The target is a RiboL-PSP-HEPN domain-containing protein from Bacillales, and the sequence used here may be a single domain of it.

Target sequence: MPKSSAKDFATEMYYEGLYFAEKSKNEEELTLKRRFSRYAIISYATSFEALLNYYLRKETSELKGNQYKDVFNYLEYGRPRYEPPHILNTVRSKLELLGKLTKGDSVAVIKSDAFHTFEEDVIHLRNNILHYAHGNFSEVYGETLHRSAAKGAVATQNLLAEMKEQLNVIPPTFFGVMKRQTNE

The binder is a 68-residue minibinder that starts from this sequence: DDEEERELDILQLYMSGFDKNIVEYVRALVRGEELSPEQLDAIREFLAENEVGALFREALEEAIAEQS

Folding the sequences together gives this model.
């Protein structure tokens, strides 16, 4: 029985997001405050993408035949044996695939205020942090970065709630559900 | 229980900056402790006055209903 699945990793990274957001909130020195804010944003983005991978691996494992077998093989076995299929390149394309697999309404998720907020305050900033160029200086060094970091935990929960409603997934117990995870 | 203590630590971080009495009531509720009607009403007021995450709200509302 694995002790660290993609779902467990998503939970750990969510905790890291909370940890760094709190450190950012309490930090008065701007360089450190921005550093902790970036760590929080990266952690929340990593958490959510790991959770998407968990759902996609689960759904593709249940399919009959060869449909999306490349997705399952990559998510189960990884590199170097398998390369990530293009459908796994973005959060949006992963949500679209998950909607197809669960017969849910991914368009409703993508158009939701919850997704807009998460995309703006977490994903967009994560991308600019990881792929820095001078054109995104104001976002990566901006004094409002900590405000985005402070929104990350609630934004994650709101997006997961939308996914629960529209995509028929069961969100992990990020303590916000107050229920023990089953290992069955 | 190590897993329960981790969850309580995460809860503490999530609720950082909120009234310490409310945090204590929420922690007691999560542990399965029986709360007074006044304590439950205080949590309801907190939920009405603050934008909390939707999953967190759902979980607390369910736990409150179980004690009512």

The site spans a helical surface, formed by target residues 11 to 25 and 153 to 164, and an adjoining stretch from P171 to R180. In the starting design, I10, L13 and Y14 of the binder's first helix pack around target Y15 and L18, and the loop residue S16 hydrogen-bonds to target E22 and K25. On the binder's fourth helix, A54, L55 and F56 form backbone hydrogen bonds or pack around target Q157 and N158.

All structures and outcomes here are computed predictions rather than measurements, and only experiments could confirm them. Each round edits the best design so far, called the reference, and is compared with it.

When E4L+E7A+E58P+A59V is modeled in the first round, the complex is greatly destabilized. In the reference, binder E4 and E58 form salt bridges with target R180 and K164, A59 packs against target V177, and E7 grazes target T173 and F175. The variant has no reliable pose. Removing the charge pairs and putting proline into the fourth helix could both be costly, but the edits cannot be judged separately.

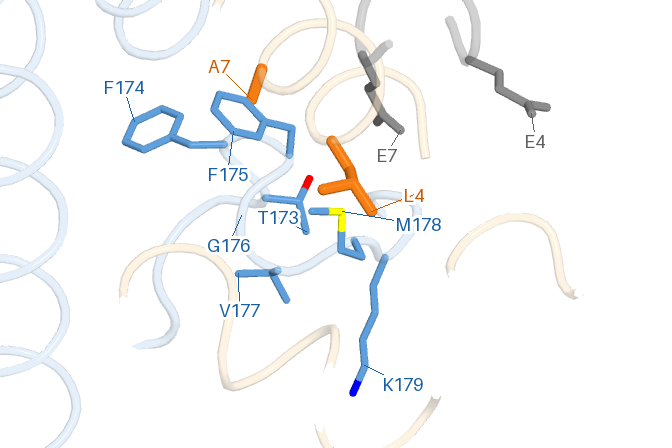
E7A and E4L overlaid on the earlier pose near target T173 to K179, with old side chains in gray, new ones in orange and target residues in blue. The close-ups each come from a single predicted structure, whose polar contacts are dashed; the description keeps to bonds found in a majority of the models.

R6Y may render the binder far less potent than the reference. Binder R6, on the first helix, has no lasting contact with the target, yet with tyrosine there the model cannot place the binder with confidence. The contacts do not explain this loss.

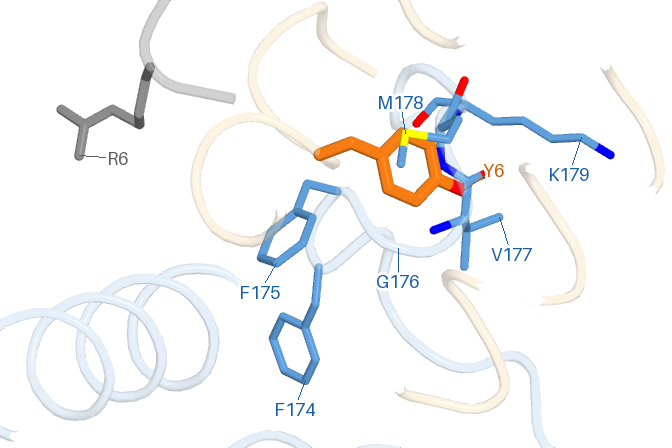
R6Y overlaid on the earlier pose, with target F174 to K179.

The edit F56L sharply lowers predicted affinity. Binder F56 packs against target F175 while its backbone hydrogen-bonds to target Q157, and no dependable pose remains with leucine. Since leucine is also hydrophobic, the size or flat shape of the ring may be what matters. The starting design remains the reference.

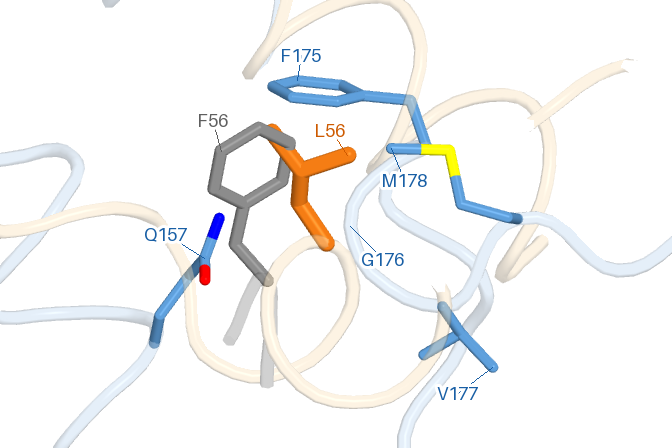
F56L overlaid on the earlier pose, with target Q157 and F175 to M178.

With E4Y+R6Y+E7Q+A59G, the binder is expected to bind more readily. Binder Y4 packs against target R180 in place of the salt bridge, Y6 reaches target T11, and Q7 hydrogen-bonds to target T173, while G59 gives up the packing on target V177. Elsewhere, binder A54 gains packing on target N158 and L55 a backbone hydrogen bond to Q157, although L13 loses target E22 and S16 its backbone bond to K25.

The first helix thus trades charged side chains for ones suited to packing and neutral hydrogen bonding. No edit can take the credit alone, and R6Y, unfavorable by itself, is evidently tolerated in this company. All four edits pass into the new reference.

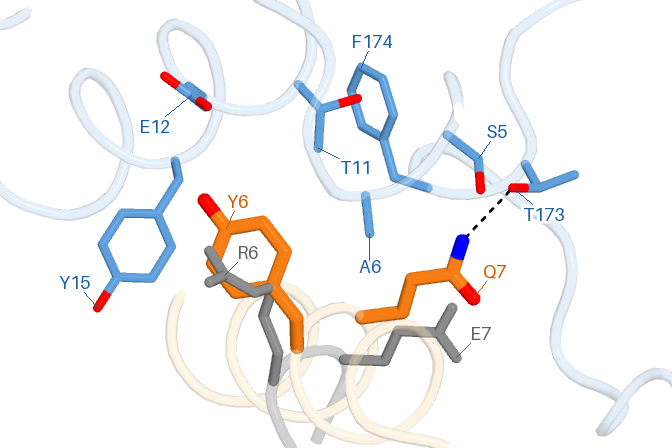
E7Q and R6Y, with target T11, E12, Y15, T173 and F174.

Modeling G53D yields a severely destabilized complex. Binder G53 lies in the loop before the fourth helix, just brushing target V154, Q157 and N158, and the aspartate variant finds no settled position. There may be too little room for a charged side chain, or the loop may need a backbone shape that glycine adopts easily.

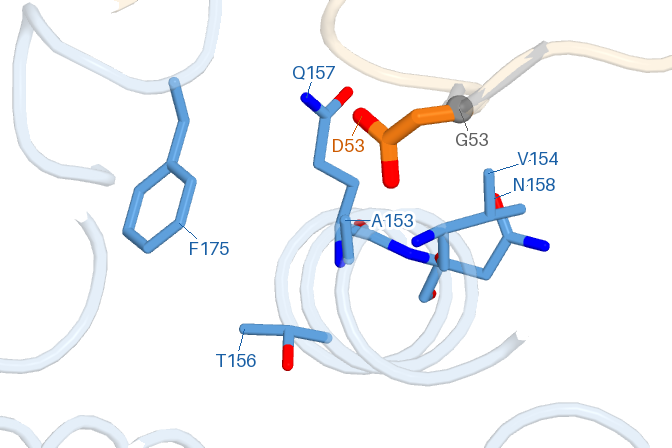
G53D overlaid on the earlier pose, with target A153, V154, Q157 and N158.

Y14W is predicted to make the binder less potent. Binder Y14 packs against target L18, A153 and Q157, whereas tryptophan keeps only L18, and the pose shifts. Binder Y6, I10 and L13 lose their packing on target T11, Y14 and Y15, respectively. Binder Y6 now hydrogen-bonds to target E16 and Q7 packs on Y15, but binder E3 comes near the like charge of target E12. The larger ring appears to fit poorly and displace the helix.

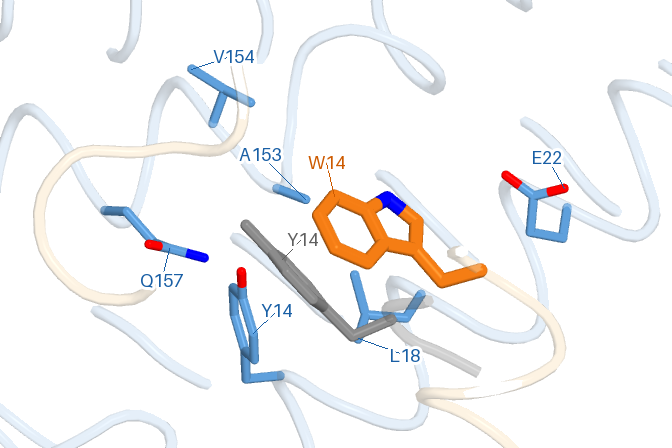
Binder Y14W, with target Y14, L18, A153, V154 and Q157.

The effect of F56Y is to lower computed affinity. The backbone hydrogen bond to target Q157 survives, and the tyrosine adds packing on target Q157, F175 and G176. Binder V30 and E51 also reach target V177 and V154, while binder Y14 loses Q157. The added contacts do not account for the decline, though the hydroxyl may be awkward to bury. Both leucine and tyrosine have now fared worse than phenylalanine here.

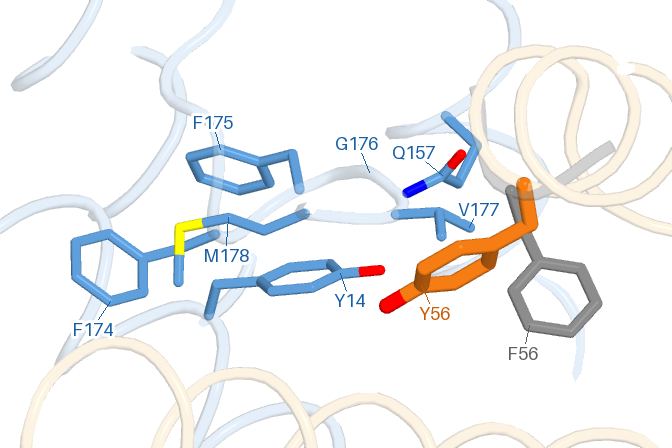
F56Y, with target Q157 and F174 to M178.

Carrying D1Y+E3F+Y4F+E66R, the binder is predicted to bind much less readily. In the reference, binder D1 grazes target R180, E3 has no persistent partner, Y4 packs on R180, and E66 forms a salt bridge with target K179. The variant cannot be reliably placed. Arginine at 66 would set a positive charge against that lysine, but the three edits near the N-terminus may also contribute.

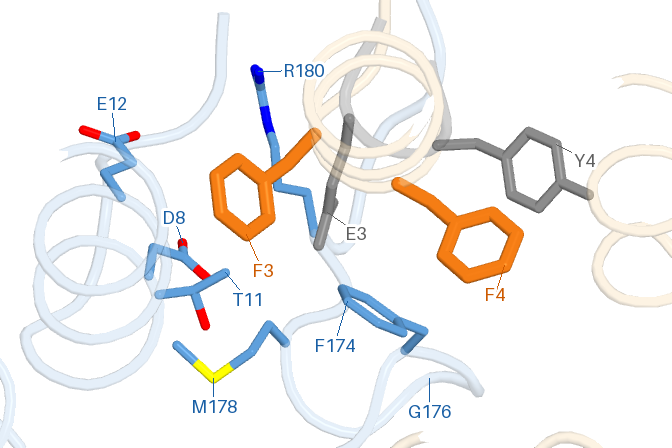
E3F and Y4F, with target D8, T11, E12, F174, M178 and R180.

When Q7E alone is modeled, the complex loses much of its stability. Binder Q7 hydrogen-bonds to target T173, and restoring the original glutamate leaves no credible pose. The two side chains are similar in size, but glutamate is charged and cannot donate a hydrogen bond. This suggests that the neutral amide is an important part of the fourth round's gain.

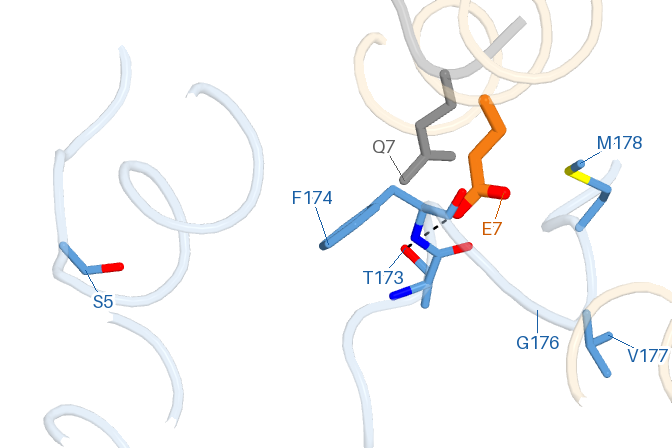
Q7E, with target S5, T173, F174 and G176 to M178.

L55F may leave the binder much less potent. Binder L55 nestles among target Q157, L160, A161, P171 and F175, with a backbone hydrogen bond to Q157. With phenylalanine the binding mode is no longer well defined. A pocket already fitted to leucine probably cannot take a larger, rigid ring.

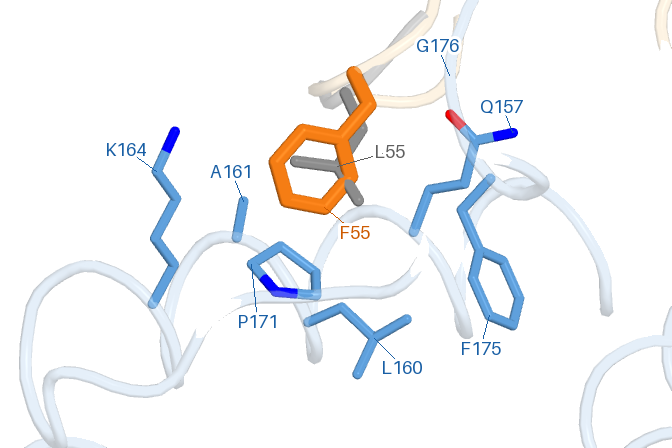
L55F, with target Q157, L160, A161, K164, P171 and F175.

Together, Y6H+F56Y+E58V+L60M cause a steep fall in predicted affinity. Before the edits, binder Y6 packs on target T11, the F56 backbone bonds to Q157, E58 pairs with K164, and L60 has no stable contact. Afterward, no pose is trustworthy. F56Y is already unfavorable alone and valine cannot keep the salt bridge, but each edit's share is unknown.

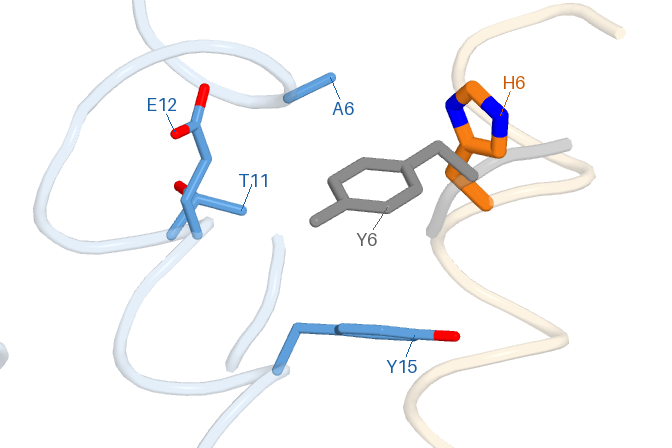
Y6H overlaid on the earlier pose, with target A6, T11, E12 and Y15.

With Q7E+L13N+F56V+G59I, the binder is expected to engage the target far less readily. The edits replace binder Q7, which bonds to target T173, L13, which packs on Y15, L18 and Y19, and F56, whose backbone bonds to Q157. They also add bulk at G59, which has no regular partner. The model finds no convincing arrangement. Q7E alone is enough for such a loss, so little can be learned about the others, although asparagine seems ill suited to the hydrophobic patch under L13.

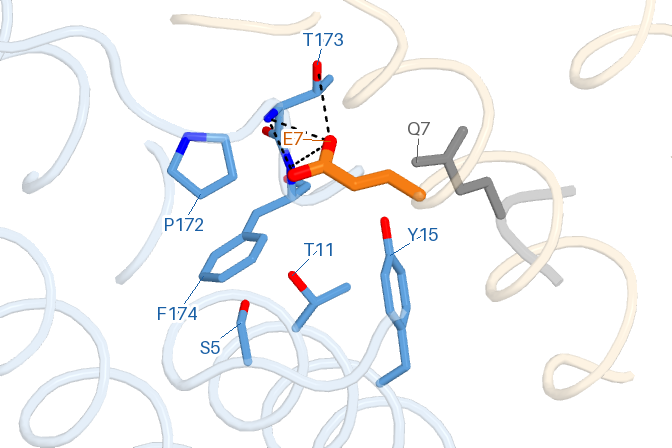
Q7E, with target S5, T11, Y15 and P172 to F174.

Once S16P is introduced, the modeled complex is strongly destabilized. Binder S16, in the loop after the first helix, hydrogen-bonds to target E22, and the proline variant has no secure pose. Proline has neither a hydroxyl nor a backbone NH to offer the carboxylate, and it may also distort the loop.

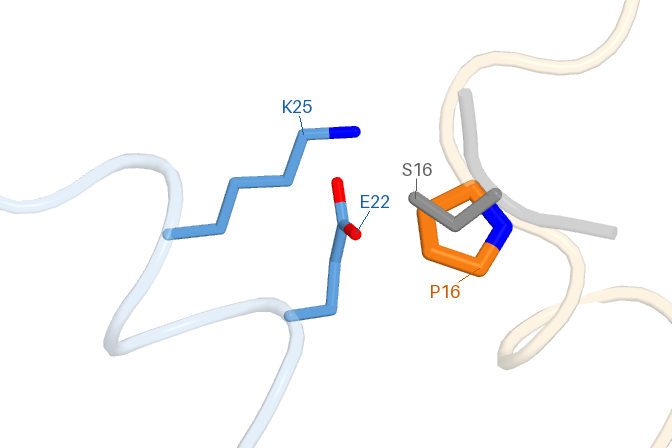
S16P, with target E22 and K25.

V52Y is likely, by the model's estimate, to make the binder far less potent. Binder V52 makes only glancing contact with target V154 and N158, and tyrosine leaves the binder's placement unresolved. As with its neighbor G53, light contact need not mean spare room, and this loop may lie too close to the target helix for a bulky side chain.

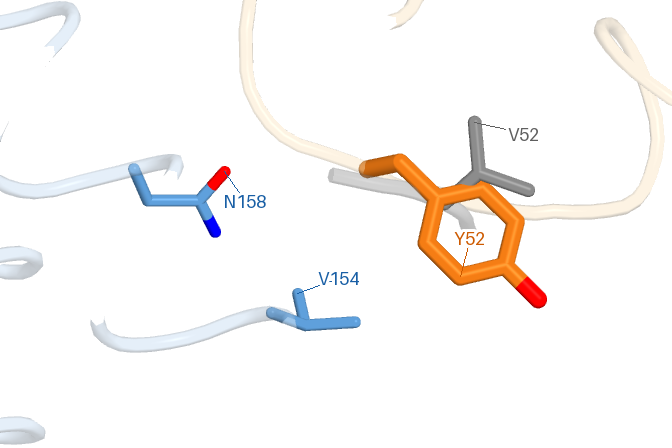
V52Y overlaid on the earlier pose, with target V154 and N158.

The edit Y14F greatly raises predicted affinity. Binder F14 keeps the tyrosine's packing on target L18, A153 and Q157 and adds V154. Further along the helix, binder E3 and Y6 gain packing on target F174, and Y4 on K179. Only a hydroxyl has been removed, so this largely nonpolar pocket seems to prefer a plain ring. That reading also fits the poorer result with tryptophan, which is larger and has a polar NH. Y14F joins the reference.

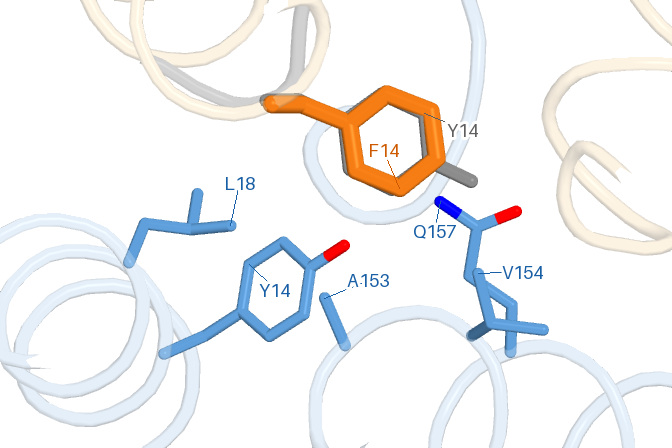
Binder Y14F, with target Y14, L18, A153, V154 and Q157.

Bearing I10A, the binder is predicted to bind more readily. Binder I10 packs on target Y14, Y15 and F174, and alanine retains Y15 and F174. Binder Q7 gains a hydrogen bond to the backbone of target F174 and S16 gains one to K25, while E3 loses its packing on F174. A smaller side chain may let the helix settle against the target's aromatic rings and improve the polar contacts on either side. I10A is carried forward.

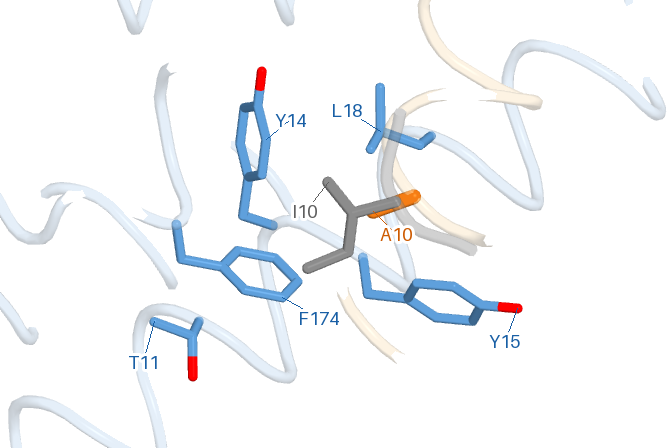
I10A, with target T11, Y14, Y15, L18 and F174.

When D9Y is modeled, the complex is much less stable. Binder D9 only skims target Y15, and the tyrosine likewise only skims Y19. Binder L11 and F14 gain packing on target F175, and V30 on V177. However, binder Y6 and A10 lose target F174, and Q7 loses a hydrogen bond to the G176 backbone. The new ring adds little of its own and appears to unsettle the first helix's hold around F174, so the reference stands.

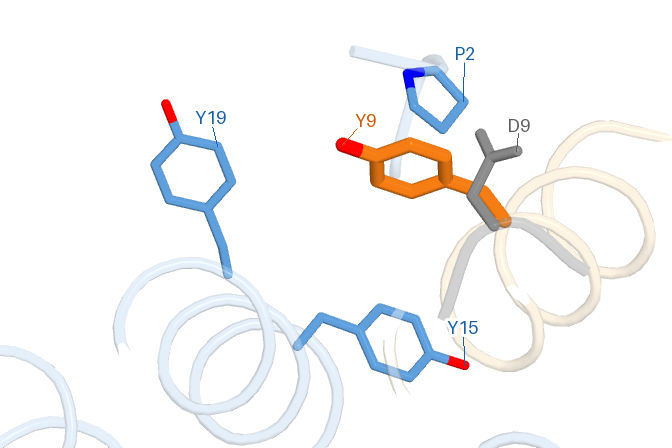
D9Y, with target P2, Y15 and Y19.

The best design overall therefore carries E4Y+R6Y+E7Q+I10A+Y14F+A59G. It is predicted to bind far better than the starting design, and its interface is modeled with confidence.

Final sequence: DDEYEYQLDALQLFMSGFDKNIVEYVRALVRGEELSPEQLDAIREFLAENEVGALFREGLEEAIAEQS

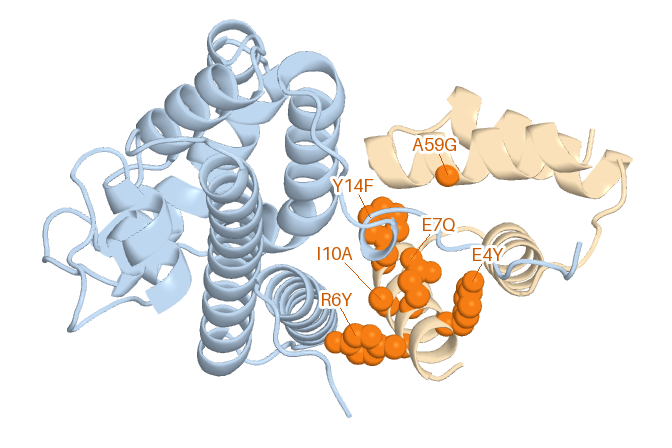
The whole final complex, with the target in pale blue, the binder in pale orange and the side chains that differ from the start as orange spheres.

Against this target, the predictions favor a closely fitted first helix. Binder position 14 does best with phenylalanine against target L18, A153, V154 and Q157, and position 10 with a small side chain against Y15 and F174. Position 7 prefers a neutral amide that can hydrogen-bond to the backbone of target F174 and G176. Binder L13 covers target Y15, L18 and Y19, and S16 supplies hydrogen bonds to E22 and K25. Tyrosines at 4 and 6 pack on target R180 and on Y15 and F174, though they are supported only as part of a combination.

On the fourth helix, the predictions favor leucine at 55 and phenylalanine at 56, with the backbone of residues 54 to 56 bonded to target Q157 and N158. Binder E58 and E66 complement target K164 and K179, although neither is tested alone. The changes to avoid are larger rings at 14 or 55, a ring hydroxyl at 14 or 56, a negative charge at 7 or 53, proline at 16, and tyrosine at the lightly touching positions 9 and 52.